Substitutions in a nanobody against a bacterial HPr-related protein

The target is a bacterial phosphotransferase system HPr-related protein.

Target sequence: MNAEERSAGESTSKPSLVVSEVLVQNKLGIHARPAAMFVKIANRYESDIRVEKDGEEVNGKSIMGVMLLAASKGSKLKITAVGRDAKEAVEALVKLVNTKFGEDS

Starting nanobody, numbered sequentially rather than by an antibody scheme: EVQLLESGGGEVQPGGSLRLSCAASGFTFSNYLMSWYRQAPGKQREWVSVITRRSTTYYAESVKGRFTISRDNAKNTLYLQMSSLRAEDTAVYYCVRVSPVLGATVVEGNWYWGQGTLVTVKP

Co-folded model of the target and the binder:
Amino acid sequence: MNAEERSAGESTSKPSLVVSEVLVQNKLGIHARPAAMFVKIANRYESDIRVEKDGEEVNGKSIMGVMLLAASKGSKLKITAVGRDAKEAVEALVKLVNTKFGEDS
Amino acid sequence: EVQLLESGGGEVQPGGSLRLSCAASGFTFSNYLMSWYRQAPGKQREWVSVITRRSTTYYAESVKGRFTISRDNAKNTLYLQMSSLRAEDTAVYYCVRVSPVLGATVVEGNWYWGQGTLVTVKP
């Protein structure tokens, strides 16, 4: 039953809860371009996505929501996804944040 | 020390109701997402419901409309109100503090689990 580790972790297709915490590391933080990139990736997935900073939570599929976080460099974000593709969604978003939204400065 | 103590499990007829409680201590309860999971005999653990710090809720499709997760941050208590119970709801139910690890690329958090409370729905 472990043959599907890549897609579901525990080799299931059932909806799941996936949560990760990441650090914003790009110099300018989450301004319009990083927010648009985040939302574009988030909208590729069926799962519901919430993003939390300092106890304030927003819809991760809303560019206005993501921008309202006002996440600067050094901010900790908690990304919560619920759905059948939740693991894939979080992995993609965590990668985007960890690679500084392509802003290598 | 983190403690999660579930209660409220028991035997119930199909169509019945139960309310599970989880008393939390040893951490700042209001700072965490809290979740219920369950494990039926011979099956893998399955996610049931989650509630965020701001009380946004999500449910597994199999329980949507029948179960309600809630929290009382003043009492450090998580609840699961279960209604219209079915035989397939028979399981040990676990209270879970969701604890992601900073910098992880996959959700393999240092999650804390209660000991579980048994719910049996009899025919």
């Amino acid at each position: 039953m472990n043959a599907e580790e890549r897609s579901a972790g525990e080799s299931t297709s059932k909806p799941s809860l996936v949560v990760s915490e990441v650090l914003v590391q790009n110099k300018l933080g989450i301004h319009a371009r990083p927010a648009a990139m985040f939302v574009k990736i988030a909208n590729r997935y069926e799962s519901d996505i919430r993003v939390e900073k300092d106890g304030e939570e927003v819809n991760g599929k809303s560019i206005m929501g993501v921008m309202l976080l006002a996440a600067s460099k050094g901010s900790k974000l908690k990304i919560t996804a619920v759905g059948r593709d939740a693991k894939e969604a979080v992995e993609a978003l965590v990668k985007l944040v960890n690679t500084k939204f392509g802003e290598d400065s | 020390e983190v403690q999660l103590l579930e209660s409220g499990g028991g035997e119930v007829q199909p169509g019945g109701s139960l309310r599970l409680s989880c008393a939390a201590s040893g951490f700042t309860f209001s700072n965490y997402l809290m979740s219920w999971y369950r494990q039926a005999p011979g099956k893998q653990r399955e996610w049931v419901s989650v509630i965020t710090r701001r009380s946004t809720t999500y449910y597994a499709e199999s329980v949507k409309g029948r179960f309600t997760i809630s929290r009382d941050n003043a009492k450090n208590t998580l609840y699961l109100q279960m209604s219209s119970l079915r035989a397939e709801d028979t399981a040990v139910y676990y209270c879970v503090r969701v604890s992601p690890v900073l910098g992880a690329t996959v959700v393999e958090g240092n999650w804390y689990w209660g000991q579980g409370t048994l719910v049996t729905v009899k025919p």

All structures and binding changes described here are computed predictions, not experimental observations.

Problem. The starting nanobody is the first baseline. What does L102R, in CDR3, do to it?

Solution. The substitution is predicted to weaken binding. Binder Leu102 rests against target Glu21, Val22 and Leu23, whereas arginine only grazes target Ser20 and Glu21. The nanobody shifts, gaining a backbone hydrogen bond from its Val101 to target Ser20 but losing the packing of its Leu33 and Arg53 on target Lys78 and Glu52. Despite the nearby glutamate, this patch seems to favor nonpolar packing over a positive charge.

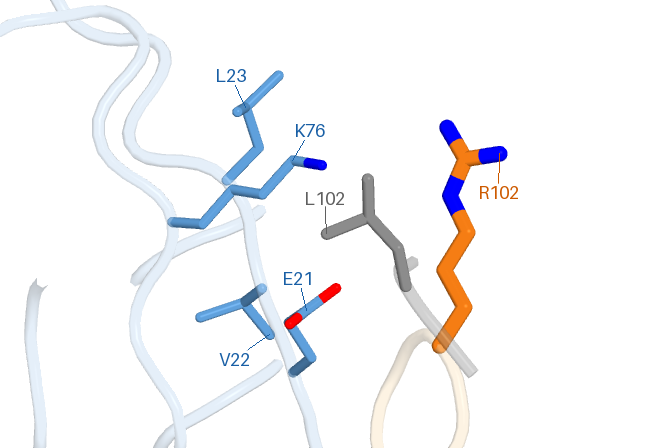
L102R is shown with the old side chain in gray, the new one in orange, and target Glu21, Val22, Leu23 and Lys76 in blue. Here and below, any dashes link polar atoms that lie close in one sampled model; the discussion ignores those that don't recur across predictions.

Problem. How does the double CDR3 mutant L102N/A104M compare with the baseline?

Solution. It is predicted to impair binding severely. Polar Asn102 keeps only a faint contact with target Glu21, and Met104 finds no stable partner where alanine makes a backbone hydrogen bond to target Ser20. Binder Leu33 also leaves target Lys78. Both substituted sites lose contacts, so the cost cannot be assigned to either alone.

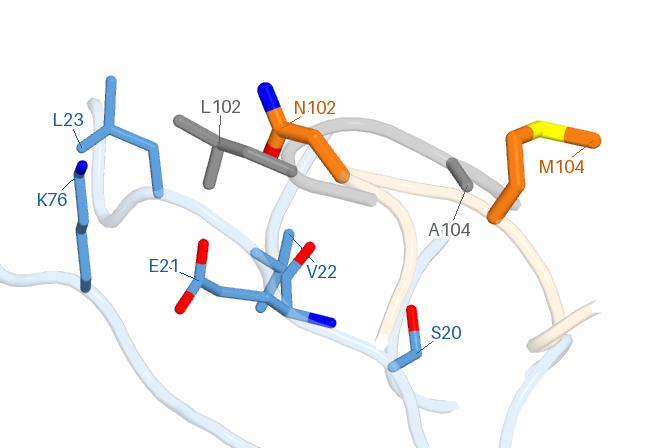
L102N/A104M is shown beside target Ser20, Glu21, Val22, Leu23 and Lys76.

Problem. Y58Q/L102V places smaller side chains in CDR2 and CDR3. What follows?

Solution. The pair is predicted to destabilize the complex greatly. Binder Tyr58 lies across target Asp48, Arg50 and Val82; glutamine hydrogen bonds to Asp48 and retains Val82 but gives up Arg50. Binder Val102 reaches only target Glu21. The nanobody moves, and although its Thr56 gains packing, its Leu33, Trp47 and Arg53 each lose some. A new hydrogen bond apparently cannot repay the lost surface contact.

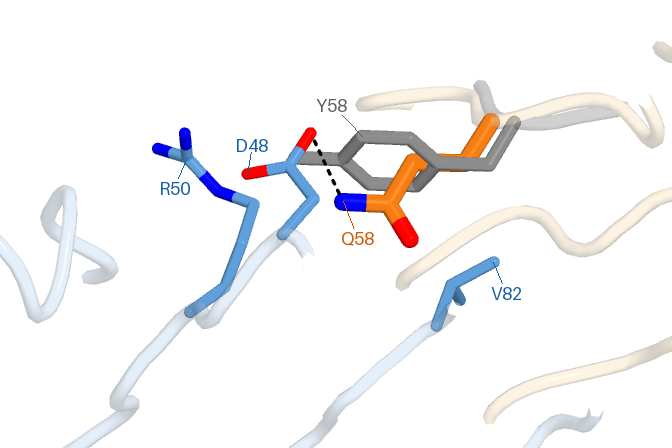
Y58Q is shown with target Asp48, Arg50 and Val82.

Problem. What is the effect of removing a positive charge from CDR2 with R53T?

Solution. Predicted binding is essentially unchanged, and the baseline keeps Arg53. The arginine leans on target Glu52 and forms a salt bridge with it, while threonine offers the same residue a hydrogen bond. A neutral polar partner appears to be enough here.

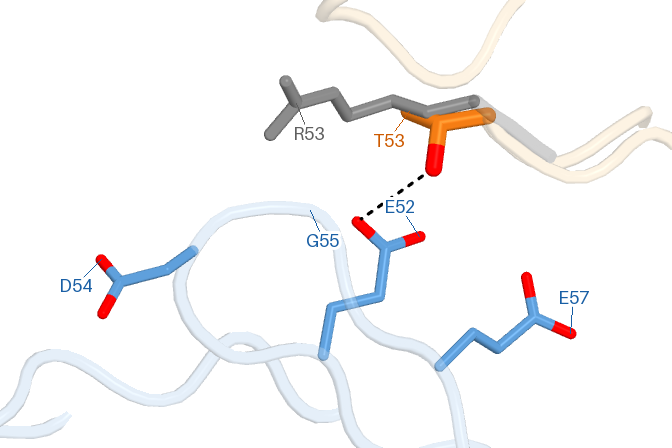
R53T is shown near target Glu52, Asp54, Gly55 and Glu57.

Problem. S35F/V50W introduces aromatic rings into CDR1 and CDR2. How does this mutant fare?

Solution. Binding is predicted to weaken sharply. In the baseline, binder Val50 sits against target Leu17, which binder Ser35 just brushes. The mutant cannot be placed reliably on the target, so its contacts are unknown. Two large rings may overcrowd the space around Leu17, though either could be responsible.

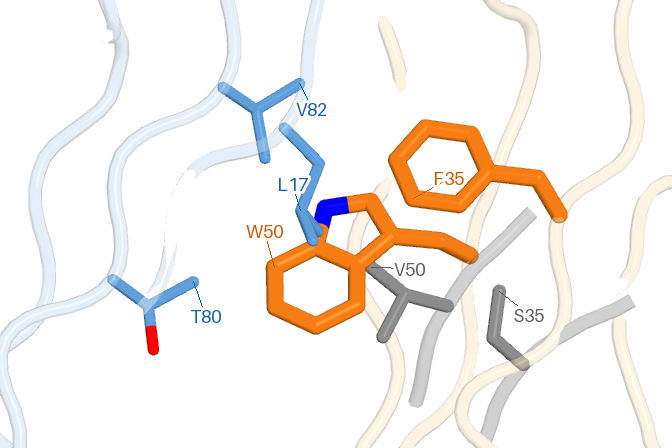
S35F/V50W is shown with target Leu17, Thr80 and Val82.

Problem. What happens when N31F/Y58F puts phenylalanine into both CDR1 and CDR2?

Solution. This mutant is predicted to improve binding and becomes the baseline. Binder Phe31, like the asparagine it replaces, only skims target Lys78. Binder Phe58 covers target Asp48, Arg50 and Val82 just as tyrosine does, suggesting that the ring supplies this packing and the hydroxyl is dispensable. The unchanged contacts do not explain the gain or reveal which substitution provides it.

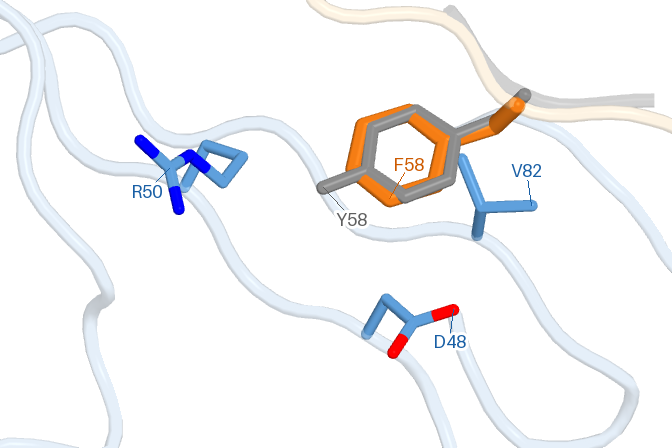
Y58F is shown against target Asp48, Arg50 and Val82.

Problem. With N31F/Y58F in place, what does R54K/P100L, in CDR2 and CDR3, do?

Solution. It is predicted to impair binding. In this baseline, binder Arg54 hydrogen bonds to the backbone of target Gly55, forms a salt bridge with Glu56 and lies against Glu57. Lysine retains only the last contact. Binder Leu100 meets the same target residues as proline: Val19, Ser20, Glu21 and Lys78. Losing arginine's branched, hydrogen-bonding tip is a plausible cause, but removing proline could also loosen CDR3.

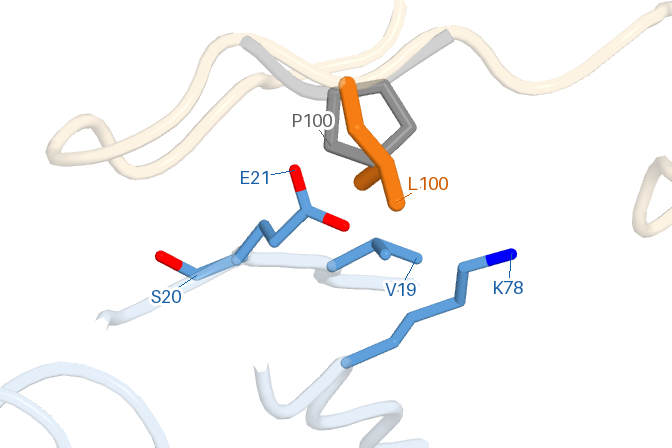
P100L is shown with target Val19, Ser20, Glu21 and Lys78.

Problem. L33I/A104G moves a side-chain branch in CDR1 and removes a methyl group in CDR3. What is the result?

Solution. Together they are predicted to stabilize the complex, and both join the baseline. Binder Ile33 keeps leucine's contact with target Lys78 but not with Thr80. Binder Ala104 has only a glancing contact with target Ser20 in the preceding baseline, whereas Gly104 makes a backbone-to-backbone hydrogen bond with target Glu21. Glycine's flexibility may let the loop align with this target strand, although its contribution is not isolated.

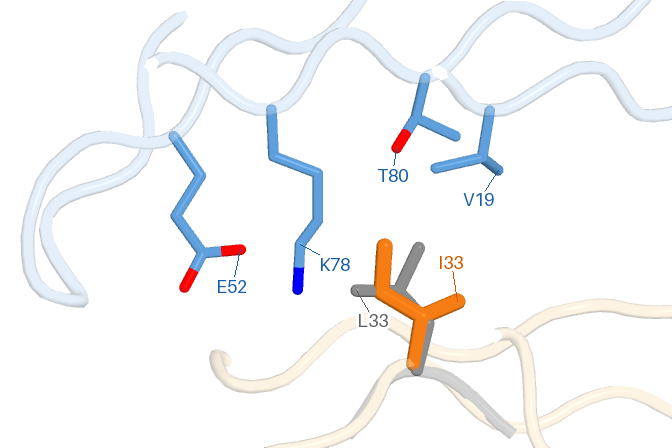
L33I is shown among target Val19, Glu52, Lys78 and Thr80.

Problem. How does the CDR2 substitution R53T behave on this updated baseline?

Solution. It is again predicted to leave binding about the same and is not kept. Binder Thr53 replaces the salt bridge to target Glu52 with a hydrogen bond and still packs against it. The salt bridge from binder framework Glu46 to target Lys14 also disappears, which suggests that neither ion pair is essential.

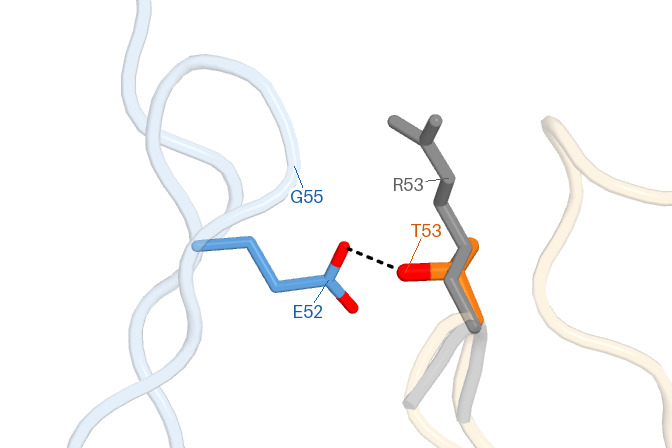
R53T is shown next to target Glu52 and Gly55.

Problem. What if the same substitution comes with an acidic residue in CDR1, as I33D/R53T?

Solution. The combination is predicted to weaken binding. Binder Asp33 trades isoleucine's packing on target Lys78 for a salt bridge, but also sits close to the negative charge of target Glu52. Binder Thr53 hydrogen bonds to that glutamate, while binder Arg54 and Pro100 lose their packing on target Glu57 and Lys78. Since R53T alone is neutral, I33D is the likely cause, perhaps through charge repulsion and lost nonpolar contact.

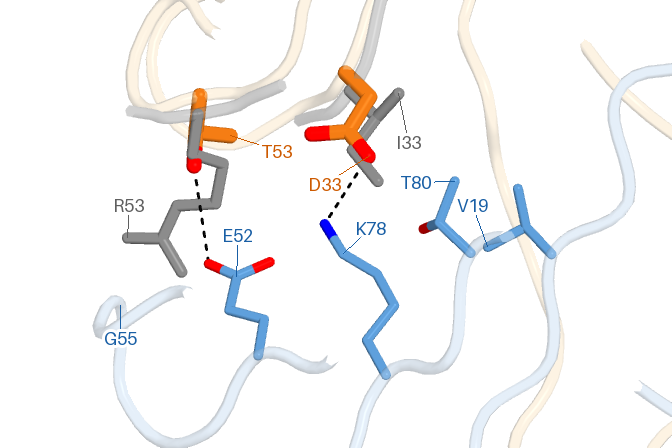
I33D/R53T is shown with target Val19, Glu52, Gly55, Lys78 and Thr80.

Problem. T52N exchanges one small polar residue for another in CDR2. How does the complex respond?

Solution. The exchange is predicted to destabilize it greatly. Binder Thr52 both hydrogen bonds to target Glu57 and packs against it; asparagine keeps only the bond. Binder Arg53 and Arg54 lose their packing on target Glu52 and Glu57, and binder Ile33 moves from target Lys78 to Val19. Threonine's compact, branched shape probably helps seat the surrounding loop.

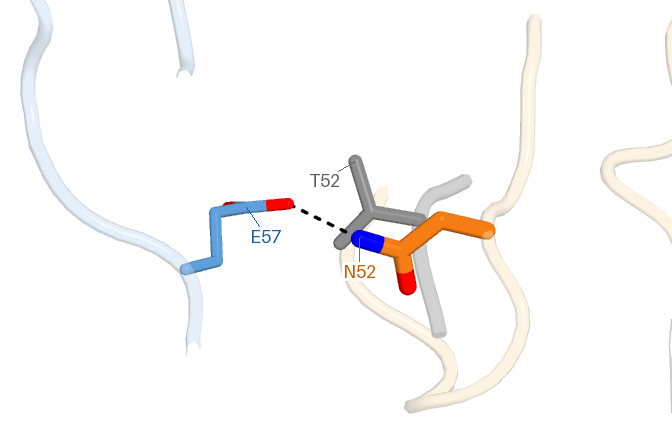
T52N is shown beside target Glu57.

Problem. Both substitutions in T56G/F58Y lie in CDR2. What do they do together?

Solution. They are predicted to impair binding heavily. Binder Gly56 lacks threonine's hydrogen bond to target Glu57. Binder Tyr58 hydrogen bonds to target Arg50 and Glu57 and still rests on Arg50, but loses phenylalanine's packing on Asp48 and Val82. Binder Arg53 approaches the like charge of target Lys78, and other losses include binder Trp111 against target Val19. Tyrosine packs fully in the starting design, so its altered fit here may depend on the loss of Thr56.

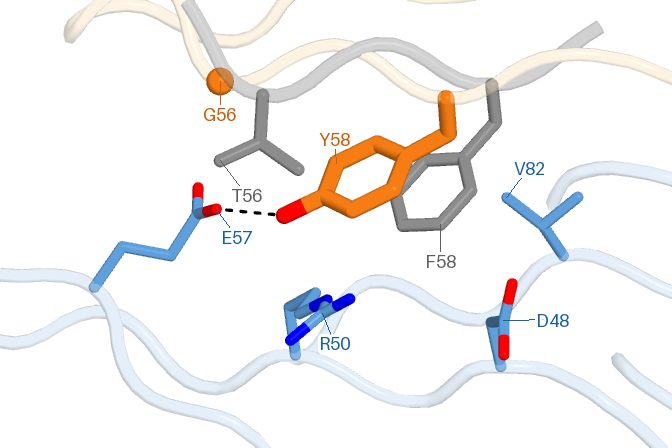
T56G/F58Y is shown with target Asp48, Arg50, Glu57 and Val82.

Problem. How does F58G/V101N, spanning CDR2 and CDR3, compare with the baseline?

Solution. This pair is predicted to weaken binding drastically, and no dependable bound arrangement emerges. Glycine removes the ring that covers target Asp48, Arg50 and Val82, while binder Val101 has only a marginal contact with target Glu21 to lose. The missing ring is therefore the likelier cause, though the two effects are not separated.

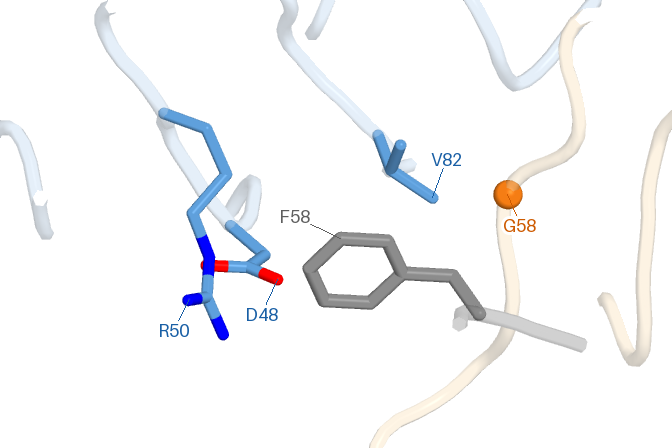
F58G is shown near target Asp48, Arg50 and Val82.

Problem. What comes of replacing the CDR3 proline with tyrosine, P100Y?

Solution. The substitution is predicted to strengthen binding and enters the baseline. Binder Tyr100 preserves proline's packing on target Val19, Ser20, Glu21 and Lys78 and adds a hydrogen bond to Thr80. Binder Ile33 switches from target Lys78 to Thr80, and binder Arg53 loses its packing on target Glu52. The gain plausibly comes from a ring that fills the site while carrying a hydroxyl to the neighboring strand, which neither proline nor leucine can do.

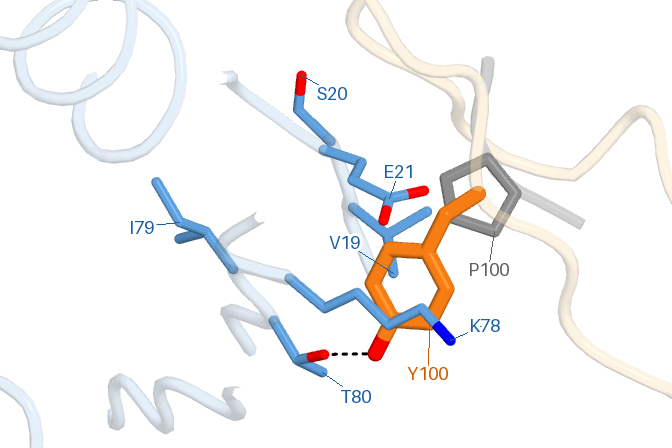
P100Y is shown with target Val19, Ser20, Glu21, Lys78, Ile79 and Thr80.

Problem. On the baseline carrying Tyr100, what does S35G in CDR1 do?

Solution. It is predicted to destabilize the complex, so serine stays. Binder Ser35 lightly touches target Leu17, and glycine makes no lasting contact. So small a loss hardly explains the result; glycine may instead make this part of the nanobody less rigid.

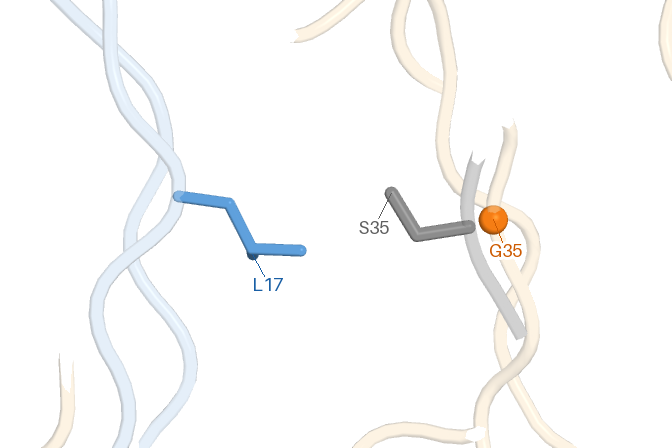
S35G is shown beside target Leu17.

Problem. V98K places a lysine near the start of CDR3. How does it fare?

Solution. Lysine is predicted to impair binding severely and is not kept. Binder Val98 sits against target Val19, whereas the mutant yields no trustworthy placement from which to read contacts. A long, charged side chain probably fits poorly at this nonpolar spot, where it would have to shed water.

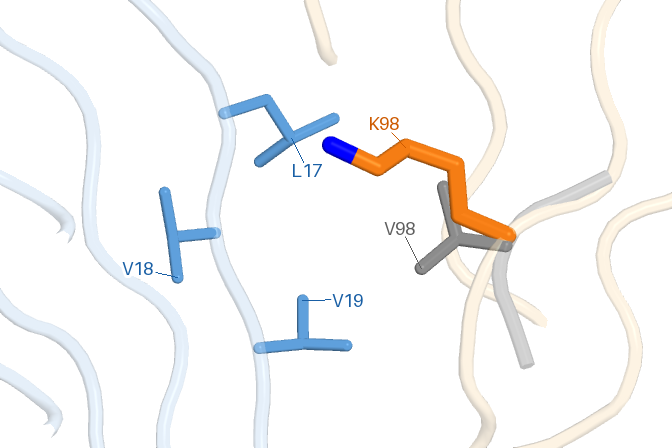
V98K is laid onto the baseline's pose, with target Leu17, Val18 and Val19.

The best design overall carries N31F/L33I/Y58F/P100Y/A104G. Together these substitutions are predicted to strengthen binding greatly over the start, and the interface is modelled with confidence.

Final sequence: EVQLLESGGGEVQPGGSLRLSCAASGFTFSFYIMSWYRQAPGKQREWVSVITRRSTTFYAESVKGRFTISRDNAKNTLYLQMSSLRAEDTAVYYCVRVSYVLGGTVVEGNWYWGQGTLVTVKP

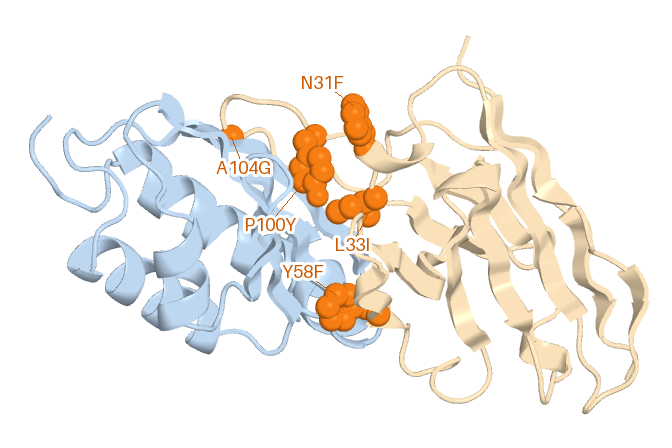
The final complex is shown with the target in pale blue, the binder in pale orange, and side chains that differ from the start as orange spheres.

The predictions favor a binder that covers the target's strands with nonpolar side chains. Binder Trp47, Val50, Val98 and Trp111 cover target Leu17 and Val19, Phe58 spans target Asp48, Arg50 and Val82, and Leu102 lies along target Glu21 and Val22. Tyrosine at binder position 100 combines packing with a hydrogen bond to target Thr80, and an aliphatic residue suits position 33 beside it.

Polar contacts complete the modelled interface. Binder Gly103, Gly104 and Val107 pair their backbones with target Glu21 and Val19. In CDR2, Thr52 and Thr56 hold target Glu57 and Arg54 reaches target Gly55 and Glu56, while position 53 accepts arginine or threonine.

The predictions disfavor aspartate at binder position 33, lysine at 98, arginine at 102, asparagine at 52 and glycine at 35. On the less certain evidence of paired substitutions, they also argue against bulky rings at 35 and 50, shorter side chains at 102, and giving up Thr56 or the ring at 58.